The target is a type II toxin-antitoxin system HicB family antitoxin from Ligilactobacillus salivarius.

Target sequence: MNKLLRYKDYLGTVEYSLNDKVFFGEVLGIKSLLSYQGNTIEELEEDFKETVEDYLELCNRKKWDPEKTVLCQKGLMPKF

Starting nanobody, numbered sequentially along the chain: QVQLVESGGGSVQAGGSLRLSCVASGDTSNILALGWFRQAPGKEREGVAALVPAFGTTYYADSVKGRFTVSLDNAKNTVYLQMNSLKPEDTALYYCAAKKVVWDSSGRPVGKSYWGQGTQVTVSA

Structure prediction before any mutation:
């Protein structure tokens, strides 16, 4: 099974575009659309990390409390 | 999109062990969570164990902690439930479930759950 990408408190999706021949994805659980891409899985992971870091830097400059990916309430079994 | 097939159920005496398997096929991309649920006659379906692959975290119902272990063999697309020290109250139909990311009609990513057909576990006194 293909795992979601993970960096710090963020998860991101992994998809492949046959037409563009590129991997791409988006950060989960954030209101803004934060997308990333790469020609390889390794490049995709790098772009994902940079996208998260850019978001965190923006929040820091604006004094915003960063949103995070939330899968379930702390300590509780995920809902299905 | 994703199909789940459970196996390994059966009848066992109290104190015994069983290992359930769940093989996933089809579109196994972007998995948020994997889990085991059970339903006894006349009762609501309840969560037994779950695993979040991206974080490597596991969760258990209080009634099975220390007795049951959930694990993933990612290369085989297979989720296991090792059940030790089985009790008659563990008798139920056990379901495998997967939650994965899909996109709704507005293009937003959402979680969608997929369920197997279930495998029966019967524990006699």
């Amino acid at each position: 099974m293909n795992k979601l990408l993970r960096y710090k408190d963020y998860l991101g999706t992994v998809e492949y575009s046959l037409n563009d021949k590129v991997f791409f994805g988006e950060v989960l659980g954030i209101k803004s659309l934060l997308s990333y891409q790469g020609n390889t899985i390794e490049e995709l992971e790098e772009d994902f990390k940079e996208t998260v870091e850019d978001y965190l830097e923006l929040c820091n400059r604006k004094k915003w409390d960063p949103e995070k990916t939330v899968l379930c309430q702390k300590g509780l079994m995920p809902k299905f | 999109q994703v199909q789940l097939v459970e196996s390994g159920g059966g009848s066992v005496q109290a104190g015994g062990s069983l290992r359930l398997s769940c093989v996933a096929s089809g579109d196994t991309s972007n998995i948020l969570a994997l889990g085991w649920f059970r339903q006894a006659p006349g009762k609501e379906r309840e969560g037994v164990a779950a695993l979040v692959p991206a974080f490597g975290t596991t969760y258990y119902a209080d009634s099975v902690k220390g007795r049951f272990t959930v694990s993933l063999d990612n290369a085989k697309n297979t989720v296991y439930l090792q059940m030790n020290s089985l009790k008659p109250e563990d008798t139920a139909l056990y379901y495998c479930a997967a939650k994965k990311v899909v996109w709704d009609s507005s293009g937003r990513p959402v979680g969608k759950s997929y369920w197997g057909q279930g495998t029966q576990v019967t524990v006699s006194a």

All structures and binding outcomes here are computed predictions, not measurements.

## Variant 1: A97M

In summary, A97M is a large setback for predicted affinity. The binder's A97, in CDR3, rests against target F80. Methionine reaches target P78 instead, while binder F37 loses F80 and binder Y59 loses target L76 and P78. The longer side chain probably crowds the space that holds the target's C-terminal tail. The starting design remains the template, the best design so far, on which each new swap is made.

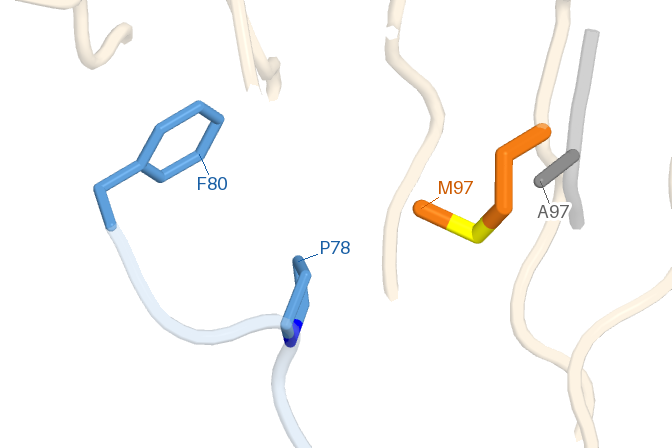
A97M is shown with target P78 and F80, with the old side chain in gray, the new one in orange and target residues in blue. The close-ups each come from a single predicted structure, whose polar contacts are dashed; the text follows the consensus of the predictions, so the two can differ.

## Variant 2: W103R

With the template as the baseline, W103R raises predicted affinity. The CDR3 tryptophan lies against target T13 and E15, whereas arginine forms salt bridges with both E15 and E26. A positive charge seems to suit this acidic patch better than an aromatic ring does. Binder V101 also gains target L4, although binder N74 loses a backbone hydrogen bond to target M1. W103R joins the template.

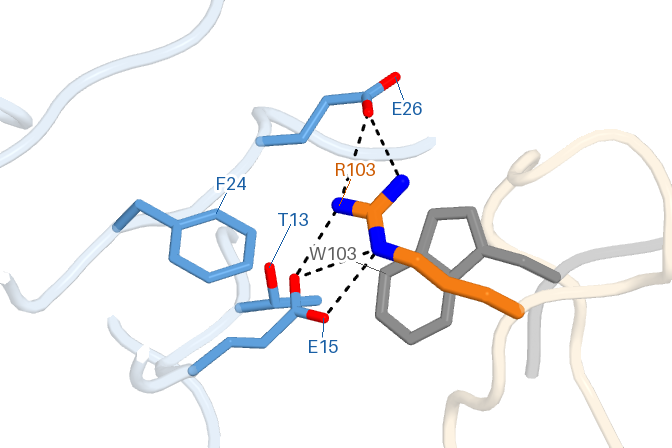
W103R is shown with target T13, E15, F24 and E26.

## Variant 3: A50V

The A50V variant has a modeled affinity similar to the template's. In CDR2, alanine touches target P78, and valine extends this to M77 and F80. There appears to be room for a slightly larger nonpolar group, but extra contact need not bring a benefit. The template keeps A50.

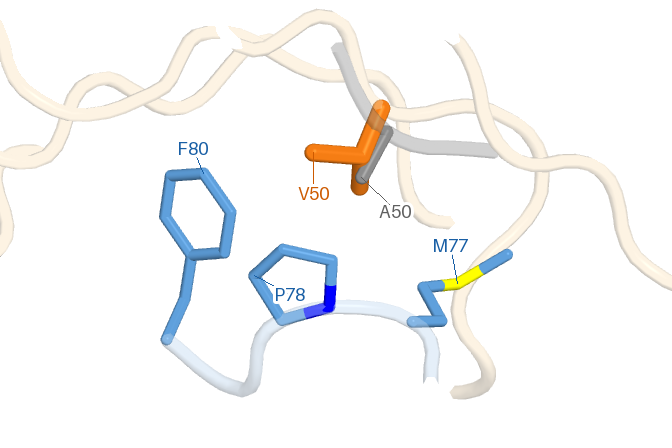
A50V is shown beside target M77, P78 and F80.

## Variant 4: A54Y

The model suggests that A54Y leaves affinity far lower than before. This CDR2 alanine only grazes target K3, L4, R6 and L11. Tyrosine presses against L4 and L11 and makes hydrogen bonds involving the backbone with target N2, L4 and R6. Elsewhere, however, binder A24 and T28 lose target M1, and T28 loses its backbone hydrogen bond with N2. The added bulk may displace the target's N-terminus, and the swap is dropped.

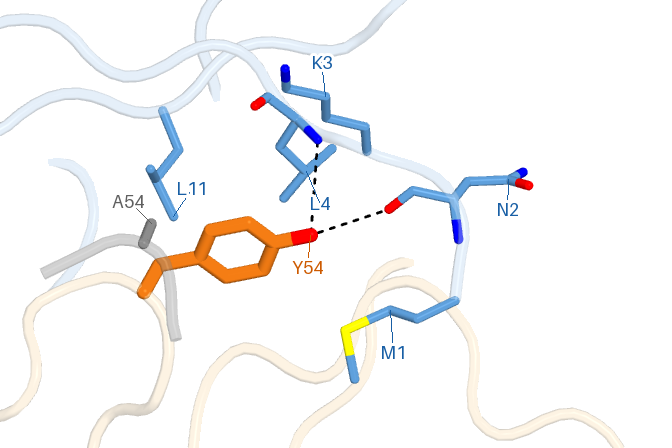
A54Y is shown with target M1, N2, K3, L4 and L11.

## Variant 5: N30F, A54Q and P109S

Taken together, N30F, A54Q and P109S are a large setback for predicted binding. In the template, N30 in CDR1 touches target L4 and T13 and hydrogen-bonds to the backbone of N2 and V14. Binder A54 makes only glancing contact, and P109 in CDR3 lies against target E26 and L28. The variant cannot be placed reliably on the target, so there are no new contacts to interpret and no single swap can be blamed. None is kept.

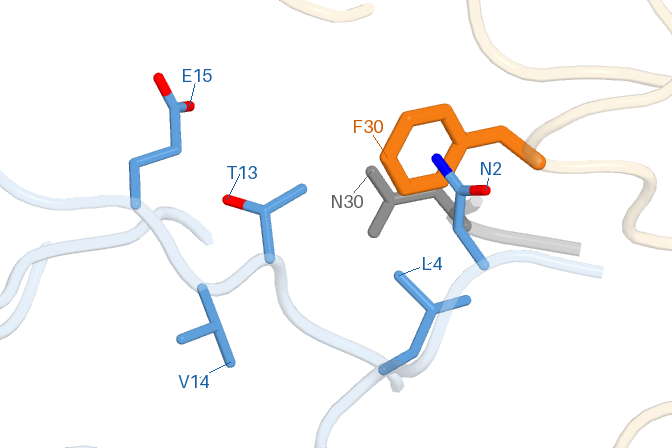
N30F is shown with target N2, L4, T13, V14 and E15.

## Variant 6: A54L

Relative to the template, A54L sharply lowers computed affinity. Leucine settles against target L4 and L11, which alanine hardly reaches. Yet binder A24 and T28 lose the same contacts with target M1 and N2 as they do with tyrosine. The same losses from two different side chains point to size as the likely problem. The template is unchanged.

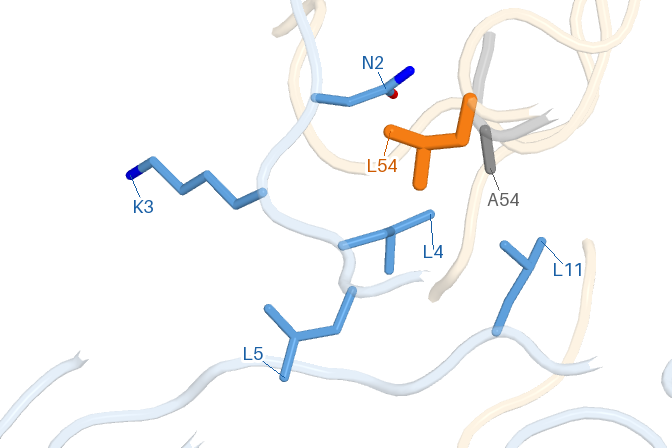
A54L is shown with target N2, K3, L4, L5 and L11.

## Variant 7: L34H

For the L34H variant, predicted affinity is far below the template's. L34 in CDR1 helps enclose target M1, while histidine leaves M1 and only brushes target F80. Binder A24 and I31 also lose M1, and binder T28 loses its backbone bond with target N2. A polar ring is probably a poor lining for a site that holds methionine. L34 stays.

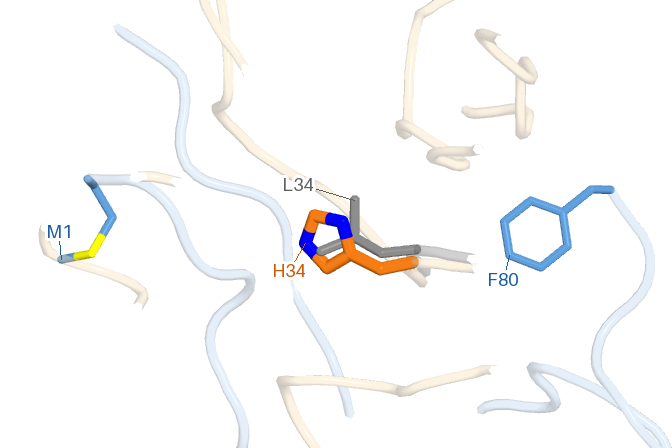
L34H is shown with target M1 and F80.

## Variant 8: I31V, L34P and F55L

Modeling suggests that I31V, L34P and F55L together leave affinity much lower. Both new CDR1 residues still touch target M1. In CDR2, F55 covers target R6, L11 and L71, but leucine retains only R6. Binder A33 loses target F80 and binder Y59 loses target L76, though binder A54 gains a backbone hydrogen bond to R6. Losing the ring may matter, as may proline's restriction of the backbone, but their effects cannot be separated. All three swaps are discarded.

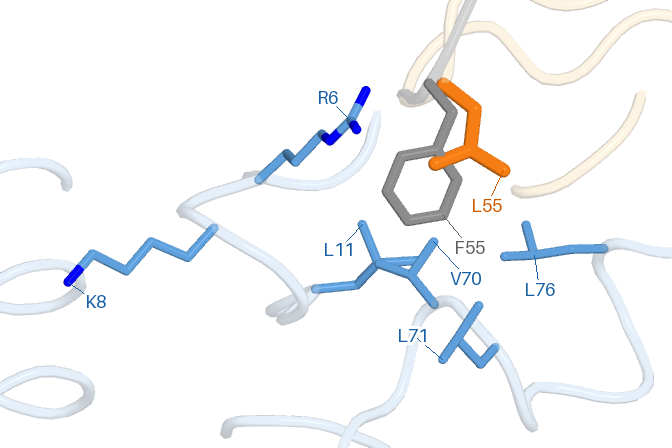
F55L is shown with target R6, K8, L11, V70, L71 and L76.

## Variant 9: T28S

In short, T28S is a neutral change in predicted binding. Like threonine, serine at this CDR1 position touches target M1 and shares a backbone hydrogen bond with target N2. Threonine's extra methyl group therefore seems to contribute little. The template retains T28.

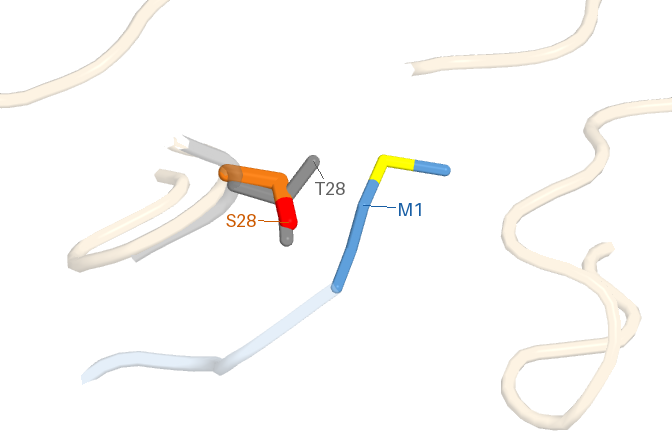
T28S is shown beside target M1.

## Variant 10: I31D

Against the template, I31D greatly lowers expected affinity. I31 in CDR1 contacts target M1 and bonds backbone to backbone with target N2, whereas aspartate holds no lasting contact. Binder A24 also loses M1, and binder T28 and N30 lose their backbone bonds with N2.

New hydrogen bonds, from binder F55 to target R6 and from binder R108 to target I30, do not compensate, nor does a salt bridge from R108 to target E26. A charge beside the nonpolar methionine probably disrupts that site, and I31 is kept.

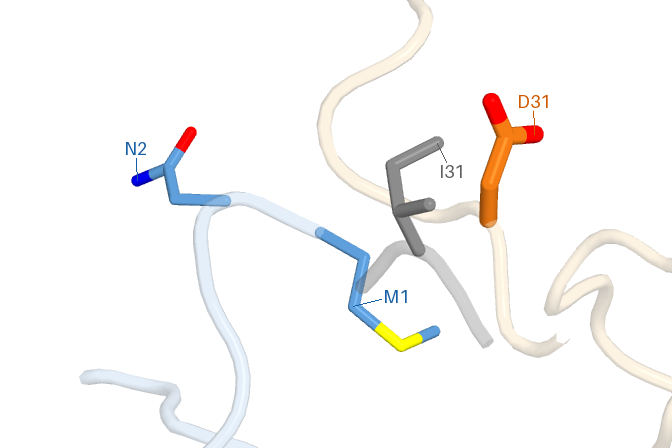
I31D is shown with target M1 and N2.

## Variant 11: Y59H

The Y59H variant roughly matches the template in computed affinity. The CDR2 tyrosine lies along target L76, M77 and P78. Histidine keeps these, adds G75 and hydrogen-bonds to the backbone of L76. Either ring appears to serve this stretch of the tail, and the template keeps Y59.

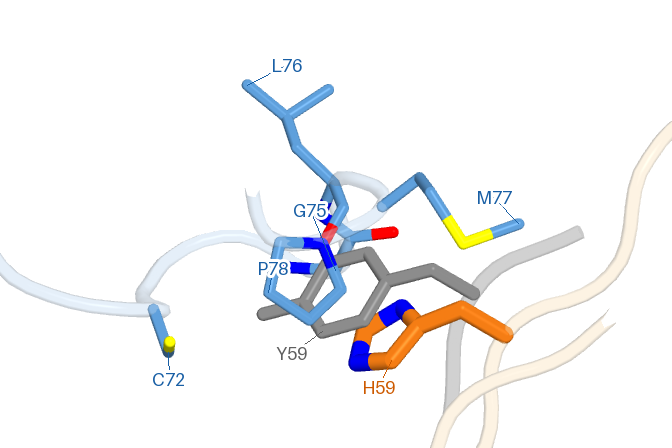
Y59H is shown with target C72, G75, L76, M77 and P78.

## Variant 12: A54G

The model suggests that A54G leaves affinity higher than before. Glycine itself only skims target R6 and L11, but its neighbor, binder F55, gains target Y10 and T69. Binder N74 recovers its backbone bond with target M1, while binder A24 loses M1 and binder N30 and I31 lose backbone bonds with target N2.

A smaller, more flexible residue may let CDR2 seat its phenylalanine better, which fits the poor results with bulky residues here. A54G joins W103R in the template.

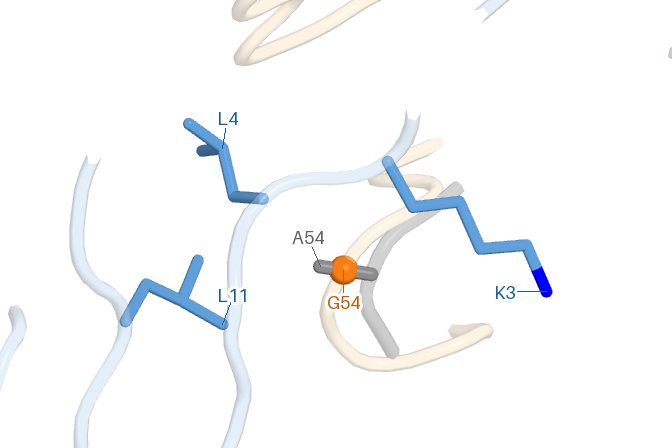
A54G is shown with target K3, L4 and L11.

## Variant 13: V101L, P109L and K112E

As a set, the CDR3 swaps V101L, P109L and K112E are an improvement in predicted binding. L101 keeps valine's contacts with target T13 and L28 and adds L4. L109 keeps proline's contact with target E26 and trades L28 for T13. Neither lysine nor glutamate at position 112 engages the target steadily. Binder L32 loses target L4, and binder R103 loses its packing against target E15 but keeps the salt bridge.

The leucines may cover this surface more fully, although no swap can be credited alone. All three enter the template.

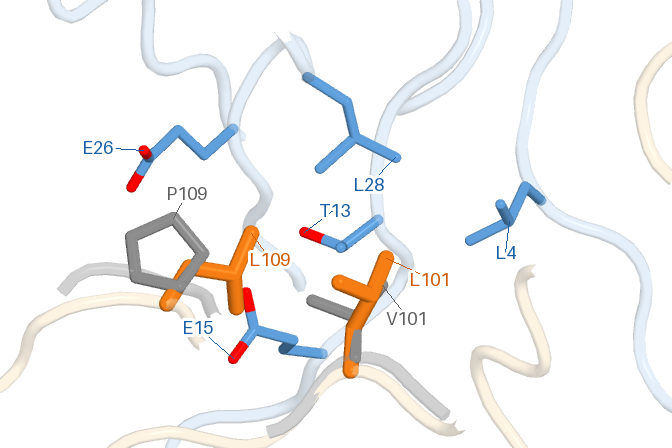
P109L and V101L are shown with target L4, T13, E15, E26 and L28.

## Variant 14: L32A

With the updated template as the baseline, L32A lowers modeled affinity by a wide margin. L32 in CDR1 meets target L71, while alanine scarcely reaches L71 or L4. Contacts shift elsewhere too: binder A33 gains target P78, for example, and binder K99 loses its hydrogen bond to the backbone of target K79. Shortening the side chain probably leaves a gap between nonpolar surfaces. L32 stays.

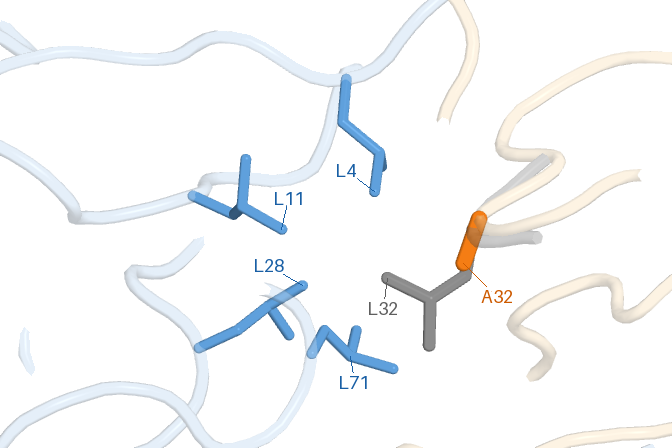
L32A is shown with target L4, L11, L28 and L71.

## Variant 15: F55V

The F55V variant falls below the template in predicted affinity. The CDR2 phenylalanine spans target R6, D9, Y10, L11 and T69. Valine keeps R6, including the backbone hydrogen bond, and L11, and it adds C72, but it loses D9, Y10 and T69. Binder A33 and Y59 make new contacts along the target's tail without offsetting the loss. This broad patch seems to suit an aromatic ring, and F55 is retained.

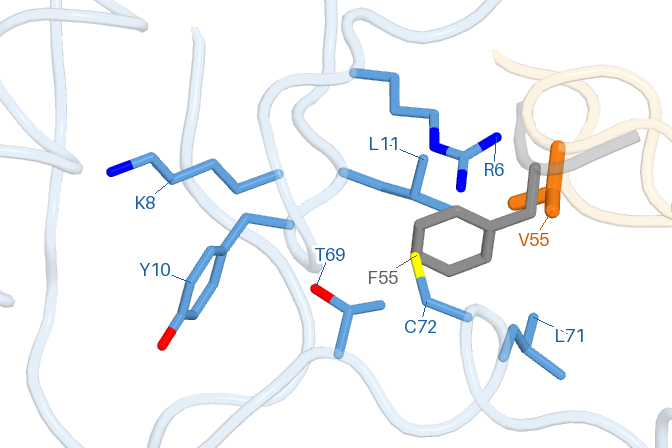
F55V is shown with target R6, K8, Y10, L11, T69, L71 and C72.

## Variant 16: L101F

According to the model, L101F leaves affinity lower than before. The CDR3 leucine touches target L4, T13 and L28, but phenylalanine keeps only L28. Binder A50 also loses target M77. Both side chains are hydrophobic, so the likely difference is shape, with the flat ring fitting less well than the branched chain. The template keeps L101.

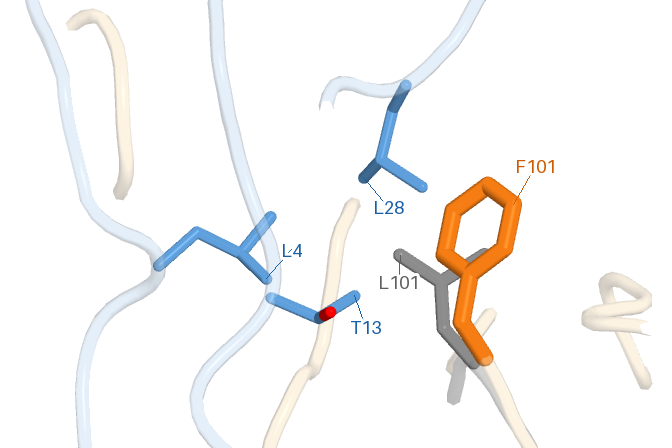
L101F is shown with target L4, T13 and L28.

## Variant 17: L109K

Overall, L109K is a large setback for expected affinity. L109 in CDR3 rests against target T13 and E26. Lysine could in principle pair with that glutamate, but the variant has no dependable modeled position on the target, so contacts cannot explain the result. One possibility is that a second positive charge competes with binder R103, which already pairs with E26. The swap is not kept.

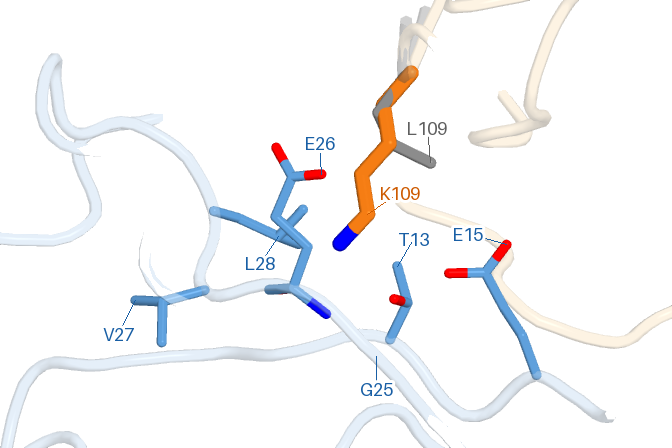
L109K is laid onto the template's pose, with target T13, E15, G25, E26, V27 and L28.

## The final design

The best design overall is variant 13, which carries A54G, V101L, W103R, P109L and K112E. Its predicted binding is far better than that of the starting nanobody, and its interface is modeled with confidence.

Final sequence: QVQLVESGGGSVQAGGSLRLSCVASGDTSNILALGWFRQAPGKEREGVAALVPGFGTTYYADSVKGRFTVSLDNAKNTVYLQMNSLKPEDTALYYCAAKKLVRDSSGRLVGESYWGQGTQVTVSA

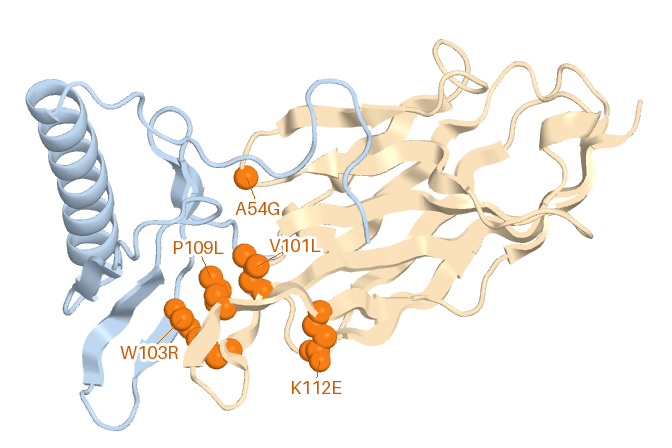
The whole final complex is shown with the target in pale blue, the binder in pale orange and the side chains that differ from the start as orange spheres.

## What this target wants from a binder

The predictions favor a binder that holds both ends of the target chain. Target M1 sits among binder T28, I31 and L34, with framework N74 and N77 bonding to its backbone. Nonpolar side chains are preferred at binder positions 31 and 34, while 28 also accepts serine. At the other end, target F80 lies among binder A33, F37, A50, A97, K99 and W115, and binder Y59 meets target M77 and P78. Here the models favor a small residue at 97, alanine or valine at 50, and tyrosine or histidine at 59.

Between those ends, the predictions favor binder leucine at 32, glycine at 54 and phenylalanine at 55. In CDR3 they favor arginine at 103, facing target E15 and E26, and leucines at 101 and 109, although the gain with those leucines is seen only together and alongside K112E.

The binder changes predicted to weaken binding are added bulk at 54 or 97, a charge at 31, a polar ring at 34, a smaller side chain at 32 or 55, phenylalanine at 101 and lysine at 109.